# Substitutions in a helical minibinder against a Ramlibacter host attachment protein

Target, a Ramlibacter host attachment protein or possibly one domain of it: MKPAWTLIANGTRARLLQQDAGAPMVILESFIHPVRPADGFAPGPSLFGDLEADWVRGHQHTEFARELAHLLEQEAQLEHYRSLTVFACCPFLGELLEEFGKATRARLAAAHDADLTGFTLSEIEERIAQELAANH

Starting binder, 65 residues: MTRKERKRRKLDRYYAYLTTFRARLNEAVRKGETQGLTPKQIADYQAFFRENIALVESEMAQLEQ

Folding the sequences together gives this model.
């Protein structure tokens, strides 16, 4: 039986998780896409300037969403997972869902507006169990 | 592409991130002063790169496990 996958993400970090029946959750793969300065030093009083930093951050978040969506679509077409649950805060969640392809969308079981990237694996397992219980 | 090849490419990319961030950190004072930044602005610039270096190093350590 194909496994269930869980993606936890924000605009700069993600972890792809798998749980087999009766087994602990494991990390399949981790991703980072750190914000990089746009062309050396930003002018003005901050590292990136408020407006420039927002633009650069938004572009890099879109690149990251496309990277994650592309991987998930390839894996779905290869039949490597049966279902996907996503945890990410808006607006990144919306950007990510917009980038999903058909095979990924067909496997999407749930999407939750929450950023779990700062949690340990056991804390993530507890949060997922709480979300499943709350949806009963 | 194999799982080992994907991991190797990811490590190569993360080493490139570190190279960039370390270079920016090493030149922060000189370039910041040339651009007229205050000591606090330069310190904020350094802190940003130190935080990103720590993030990338932590992710690389997890990949090696």
């Amino acid at each position: 039986m194909k496994p269930a996958w869980t993606l936890i993400a924000n605009g700069t970090r993600a972890r792809l998780l798998q749980q087999d029946a009766g087994a602990p959750m494991v990390i399949l793969e981790s991703f980072i896409h750190p914000v990089r300065p746009a062309d050396g030093f930003a002018p003005g009083p901050s590292l990136f300037g408020d407006l420039e930093a927002d633009w650069v951050r938004g572009h890099q978040h879109t690149e990251f969403a496309r990277e994650l969506a592309h991987l998930l679509e390839q894996e779905a077409q290869l039949e490597h997972y049966r279902s996907l649950t996503v945890f990410a805060c808006c607006p990144f969640l919306g950007e990510l869902l917009e980038e999903f392809g058909k095979a990924t969308r067909a496997r999407l079981a749930a999407a939750h507006d929450a950023d779990l990237t700062g949690f340990t694996l056991s804390e993530i397992e507890e949060r997922i169990a709480q979300e499943l219980a709350a949806n009963h | 592409m194999t799982r080992k090849e994907r991991k190797r490419r990811k490590l190569d990319r993360y080493y490139a991130y570190l190279t960039t961030f370390r270079a920016r950190l090493n030149e922060a004072v000189r370039k910041g002063e040339t651009q007229g930044l205050t000591p606090k602005q330069i310190a904020d610039y350094q802190a940003f790169f130190r935080e990103n270096i720590a993030l990338v190093e932590s992710e690389m350590a997890q990949l090696e496990q």

The binder began with two helices lying against a target strand and the loop that follows it. Helix 1 made salt bridges to the target's Glu29 and Glu67 and hydrogen bonds to the strand's backbone, while helix 2 reached the target's Ile32, Pro37, Leu47 and Phe48. All structures and binding outcomes here were computed, not measured.

## Lysine 31 to arginine

The first variant changed lysine 31 to arginine in helix 1, where the lysine had no steady target contact. With arginine in place, predicted binding stayed about level. The new side chain found no partner either, so the starting design was kept.

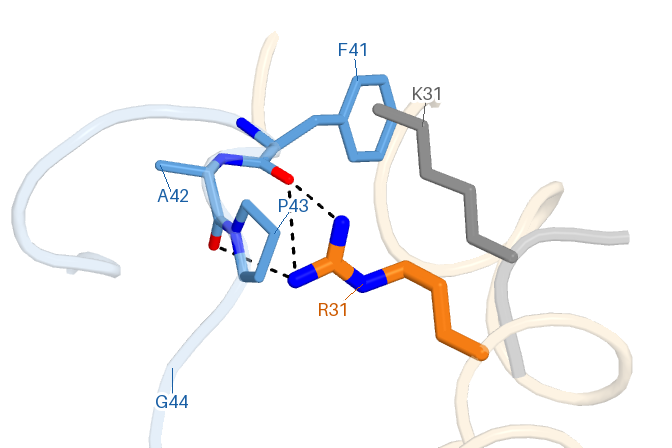
Lysine 31 to arginine near target Phe41 through Gly44, with the old side chain gray, the new one orange and target residues blue. These views use one predicted model apiece and draw its polar contacts as dashes; some don't hold up in repeat predictions, and the text doesn't count them.

## Threonine 20 to glutamate, phenylalanine 48 to histidine

This variant combined threonine 20 to glutamate in helix 1 with phenylalanine 48 to histidine in helix 2. The threonine had no steady partner, and the phenylalanine packed against the target's Leu47 and Phe48. Binding rose in the model, making this the best design so far.

The pose shifted. Binder Glu20 formed a salt bridge with target Arg36, and binder His48 hydrogen-bonded to the backbone of target Val35 while touching Val35, Pro37 and Pro43. Binder Arg24 also reached the backbone of target Pro37. A polar grip on this loop probably helped, though neither substitution could be credited alone.

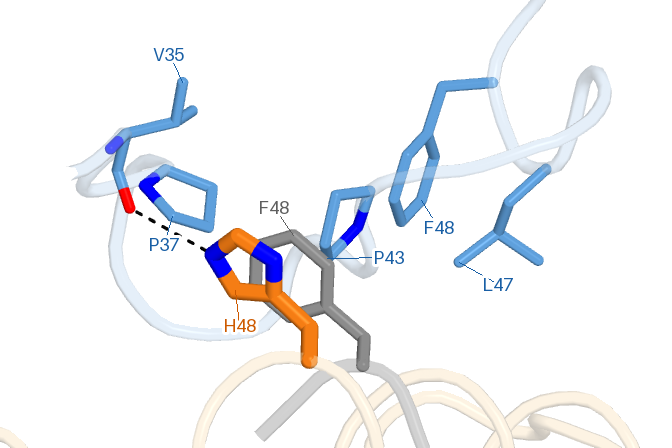
Phenylalanine 48 to histidine, with target Val35, Pro37, Pro43, Leu47 and Phe48.

## Glutamine 62 to tyrosine

Near the end of helix 2, changing glutamine 62 to tyrosine replaced a residue with no lasting contact. The substitution was a predicted gain for binding and was carried forward. The ring lay against the target's Ile27 and Ser30, and binder Glu59 gained a hydrogen bond to that serine. A broad side chain apparently extended the interface along the strand.

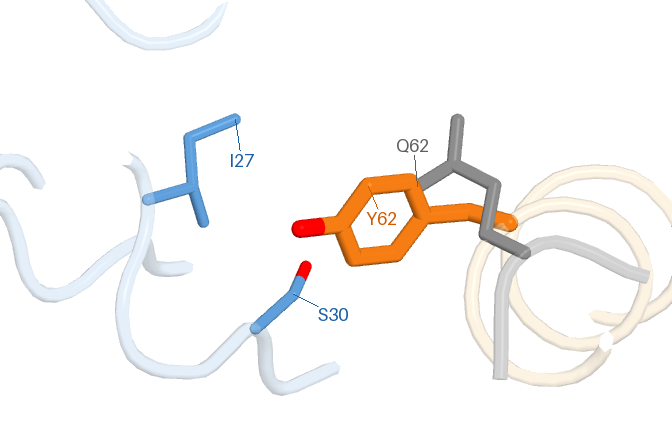
Glutamine 62 to tyrosine, with target Ile27 and Ser30.

## Glutamate 20 to threonine, histidine 48 to phenylalanine

Changing glutamate 20 to threonine and histidine 48 to phenylalanine restored the original residues, replacing the partners of target Arg36 and Val35. The reversal was expected to weaken binding and was not kept. The pose shifted, the salt bridge went, and the phenylalanine touched target Val35 without hydrogen-bonding to it. Binder Arg24 lost its backbone bond too. This supported the polar pair without separating its members.

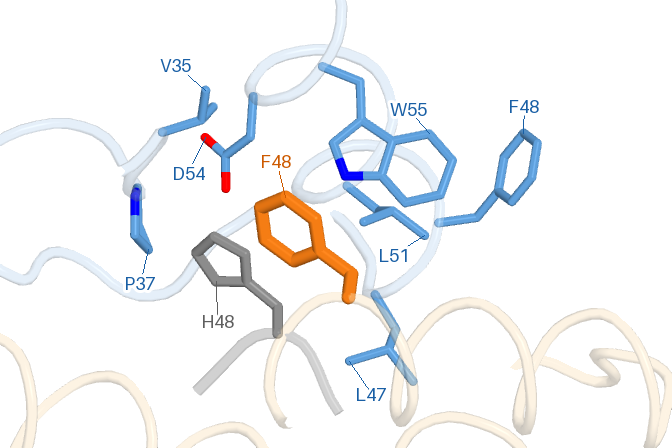
Histidine 48 to phenylalanine, with target residues including Val35, Pro37, Leu47 and Phe48.

## Arginine 6 to histidine, glutamate 59 to proline

Next came arginine 6 to histidine in helix 1 and glutamate 59 to proline in helix 2. The arginine bridged the target's Glu29 and Glu75 and touched Leu71; the glutamate hydrogen-bonded to target Ser30 and touched Ile32. Together, the substitutions appeared to leave predicted affinity far lower, and both were dropped.

The histidine kept only a hydrogen bond to target Glu29, and the proline only the contact with Ile32. Lost charge, the lost serine bond or proline's strain on a helix could each have contributed.

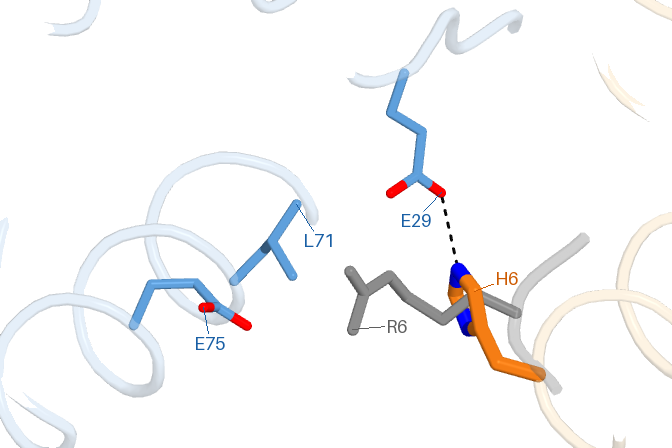
Arginine 6 to histidine, with target Glu29, Leu71 and Glu75.

## Lysine 31 to arginine, aspartate 44 to isoleucine

Lysine 31 to arginine returned alongside aspartate 44 to isoleucine in helix 2, neither old residue having a steady partner. The pair left computed affinity essentially unchanged and was not adopted. The arginine merely grazed target Asp39 and Gly40, and the isoleucine found nothing to settle against.

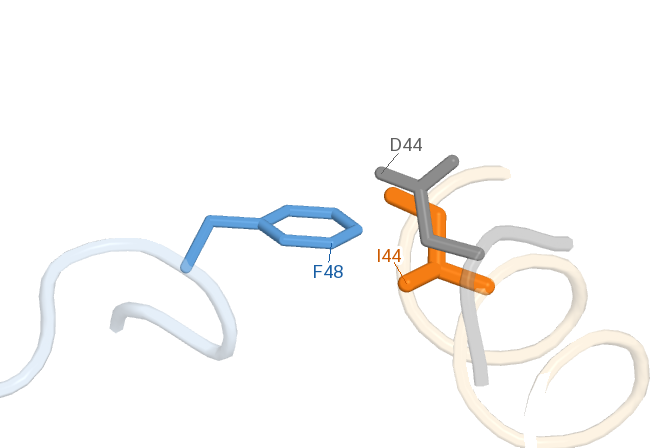
Aspartate 44 to isoleucine, with target Phe48.

## Arginine 24 to proline

Changing arginine 24 to proline in helix 1 removed a side chain that rested on target Pro37 and hydrogen-bonded to its backbone. With proline there, predicted binding fell, so the arginine stayed. The proline made no steady contact, and binder Arg6 and Tyr14 lost interactions farther away, perhaps because the helix was disturbed.

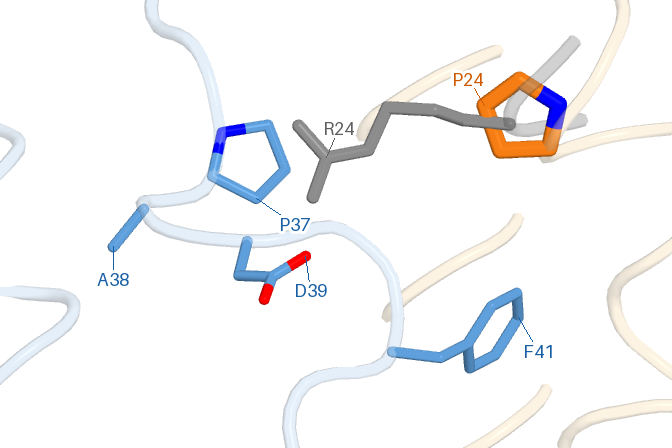
Arginine 24 to proline, with target Pro37, Ala38, Asp39 and Phe41.

## Leucine 55 to tyrosine

In helix 2, leucine 55 to tyrosine altered a residue nestled against the target's Ile32 and Pro34. Modelled binding dropped sharply, and the leucine was retained. The variant could not be placed reliably on the target, so its contacts were unknown; a large ring may simply not have fitted.

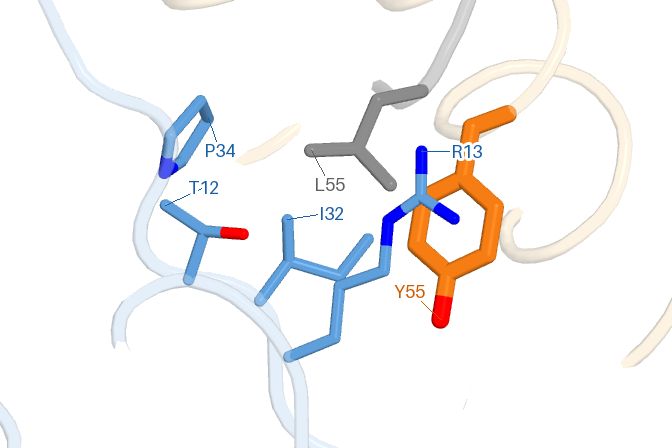
Leucine 55 to tyrosine, with target Thr12, Arg13, Ile32 and Pro34.

## Tyrosine 62 to glycine

Changing tyrosine 62 to glycine removed the ring covering target Ile27 and Ser30. This was a predicted loss for binding and was discarded. Glycine touched nothing steadily, and binder Glu59 left target Ser30 for target Arg13. As with the original glutamine, the serine bond was absent, suggesting that tyrosine also helped position Glu59.

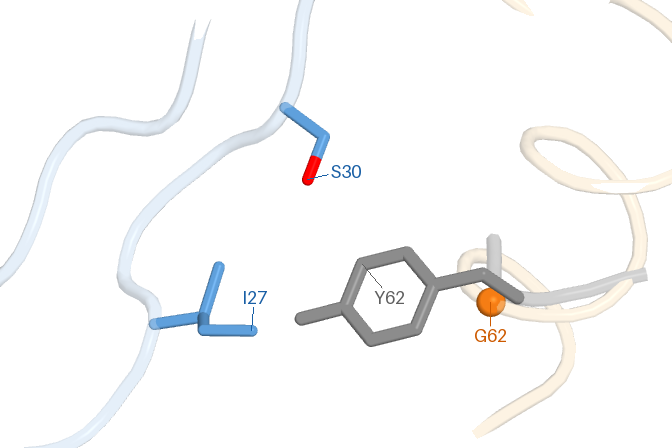
Tyrosine 62 to glycine, with target Ile27 and Ser30.

## Asparagine 52 to phenylalanine

Asparagine 52 to phenylalanine changed a helix 2 residue that touched target Pro34 and hydrogen-bonded to the backbone of Val35. The substitution was expected to make binding much weaker and was set aside. The ring contacted both target residues but could not supply the hydrogen bond, and binder His48 stopped packing against Val35. Nonpolar contact seemed a poor substitute for the amide.

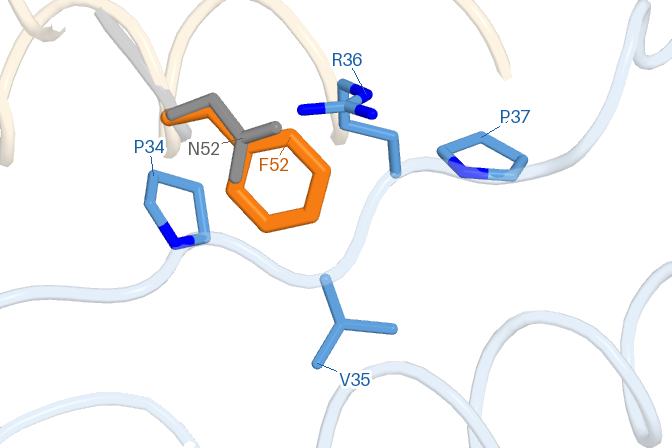
Asparagine 52 to phenylalanine, with target Pro34, Val35, Arg36 and Pro37.

## Glycine 32 to methionine

At the end of helix 1, glycine 32 to methionine changed a position without steady target contact. It seemed to leave predicted affinity far lower, so glycine remained. Methionine also had no partner, yet the pose shifted and binder Arg6 lost its hold on target Leu71 and Glu75. Local contacts did not explain this; glycine may have permitted a turn that the fold needed.

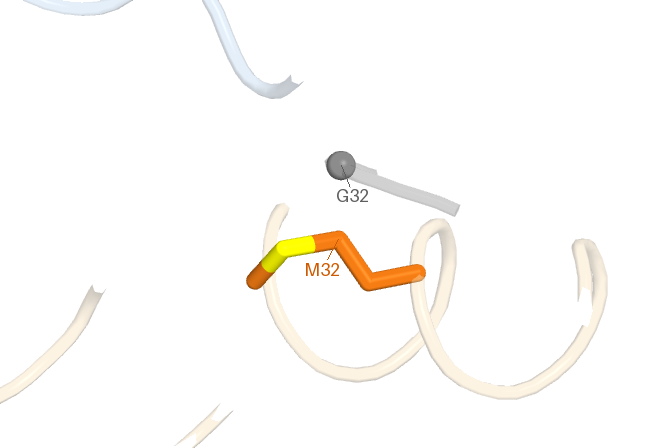
Glycine 32 to methionine, with no target residue close enough to draw.

## Asparagine 52 to tyrosine

Asparagine 52 to tyrosine again replaced the amide beside target Pro34 and Val35. It lowered computed affinity greatly and was not kept. The ring touched both residues, but its hydroxyl did not restore the backbone bond. Binder His48 and Leu55 also lost packing against the loop, consistent with a disturbed fit.

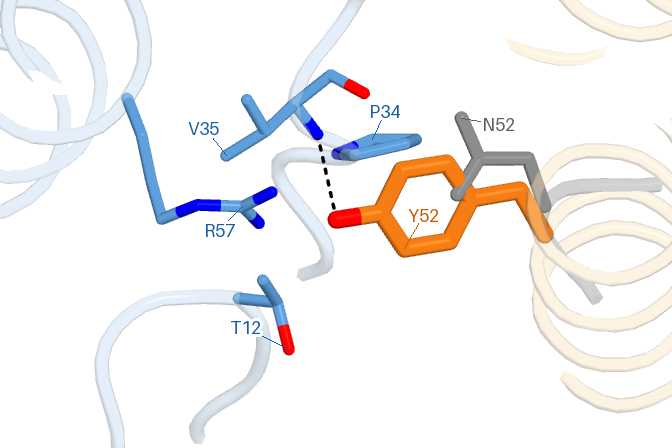
Asparagine 52 to tyrosine, with target Thr12, Pro34, Val35 and Arg57.

## Tyrosine 45 to lysine

Tyrosine 45 to lysine replaced a helix 2 ring resting on target Pro43. With lysine in place, predicted binding held about level, and the best design so far stood. The new residue had no steady partner, while binder Lys31 gained a salt bridge to target Asp39. Either the ring mattered little or that bridge compensated.

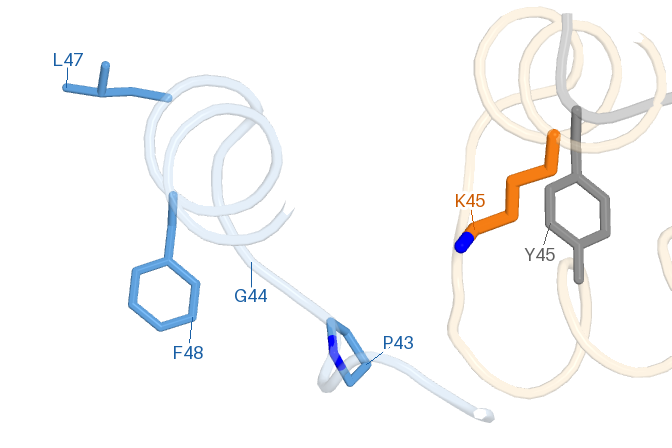
Tyrosine 45 to lysine, with target Pro43, Gly44, Leu47 and Phe48.

## Arginine 6 to methionine

Arginine 6 to methionine removed the charge facing target Glu29 and Glu75, beside Leu71. Binding dropped in the model, so arginine was retained. Methionine held none of these contacts, suggesting that a long neutral side chain did not suit this acidic patch.

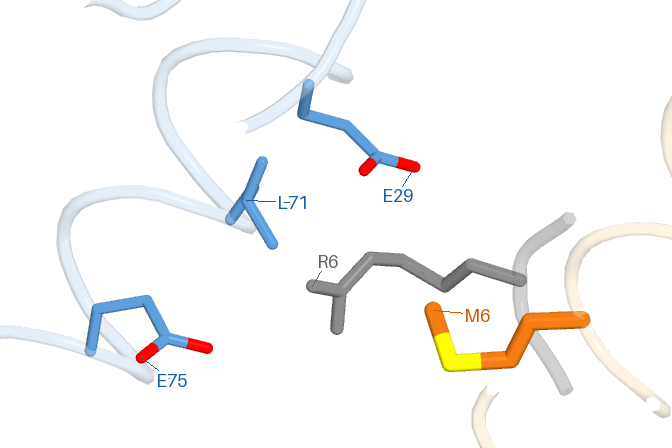
Arginine 6 to methionine, with target Glu29, Leu71 and Glu75.

## Asparagine 52 to tryptophan

Asparagine 52 to tryptophan put a still larger ring where the amide had met target Pro34 and Val35. This was a predicted loss, though milder than with the other aromatics, and was not carried forward. Tryptophan touched target Thr12 and Pro34 but made no bond to Val35. That missing bond, common to all three rings, explained the pattern better than size alone.

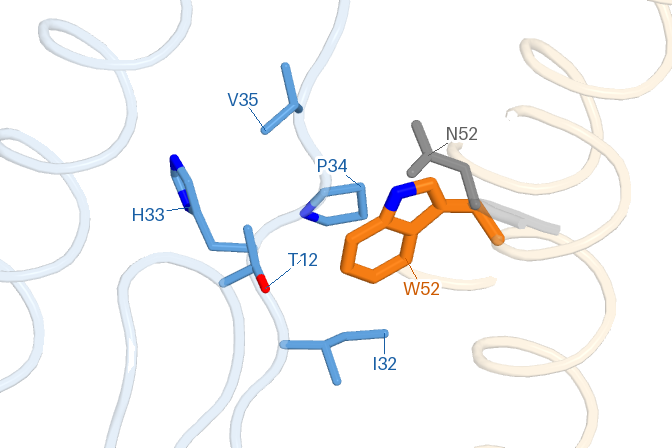
Asparagine 52 to tryptophan, with target Thr12, Ile32, His33, Pro34 and Val35.

## Arginine 6 to lysine, leucine 37 to asparagine

This variant paired arginine 6 to lysine, facing target Glu29, Leu71 and Glu75, with leucine 37 to asparagine in the binder's loop, where leucine touched target Pro43. The pair was expected to weaken binding and was dropped. Lysine bridged only Glu29, and asparagine lost the proline contact. Arginine's broader charged group may have been needed to span both glutamates, but either substitution could have been responsible.

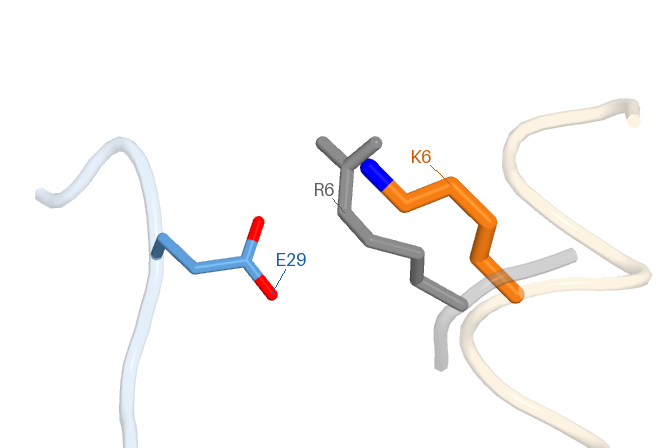
Arginine 6 to lysine beside target Glu29, with the old binder laid onto the new pose.

## Methionine 60 to leucine

Methionine 60 to leucine changed a helix 2 residue with no steady target contact. It appeared to leave predicted affinity higher and was kept. Leucine had no target partner either, so the contacts offered no explanation; better packing within the binder was one possibility.

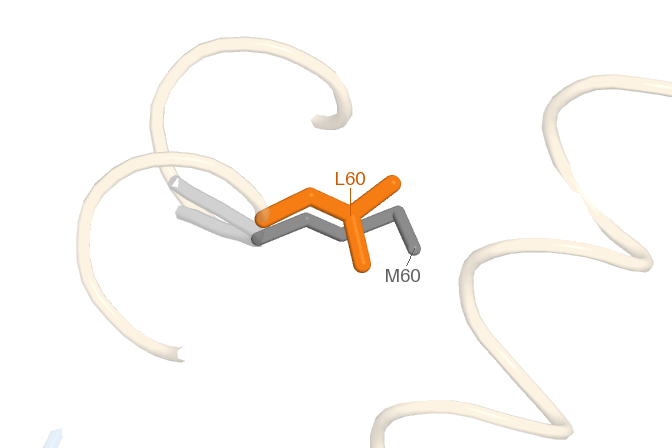
Methionine 60 to leucine, with no target residue close enough to draw.

## The resulting design

The best design overall: MTRKERKRRKLDRYYAYLTEFRARLNEAVRKGETQGLTPKQIADYQAHFRENIALVESELAYLEQ

It carried threonine 20 to glutamate, phenylalanine 48 to histidine, methionine 60 to leucine and glutamine 62 to tyrosine. It was predicted to bind far better than the starting design, with a confidently modelled interface.

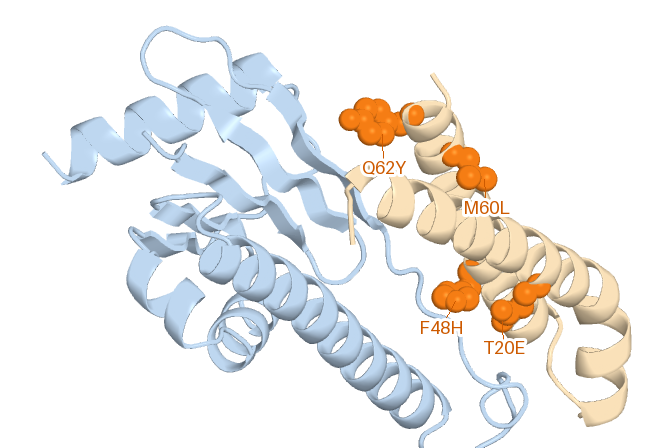
The final complex, with the target pale blue, the binder pale orange and side chains differing from the start as orange spheres.

## What this target wants from a binder

The predictions favored positive charge against the target's acidic patch, with binder Arg6 spanning Glu29 and Glu75, supported by binder Lys10 at Glu29 and binder Arg13 at Glu67. Along the strand they favored compact nonpolar Leu55 against target Ile32 and Pro34, and Glu59 and aromatic Tyr62 at target Ser30. Binder Tyr14, Tyr17, Phe21, Phe49 and Val56 supplied further packing, though none was varied.

At the target's loop they favored polar partners: binder Asn52 and His48 for the Val35 backbone, Arg24 for the Pro37 backbone and Asp39, and Glu20 for Arg36, with Glu20 and His48 tested only together. Away from the interface, they preferred Gly32 and Leu60 in the binder. They argued against aromatic rings at binder position 52, tyrosine at 55, loss of charge at 6, and prolines within the contacting helices.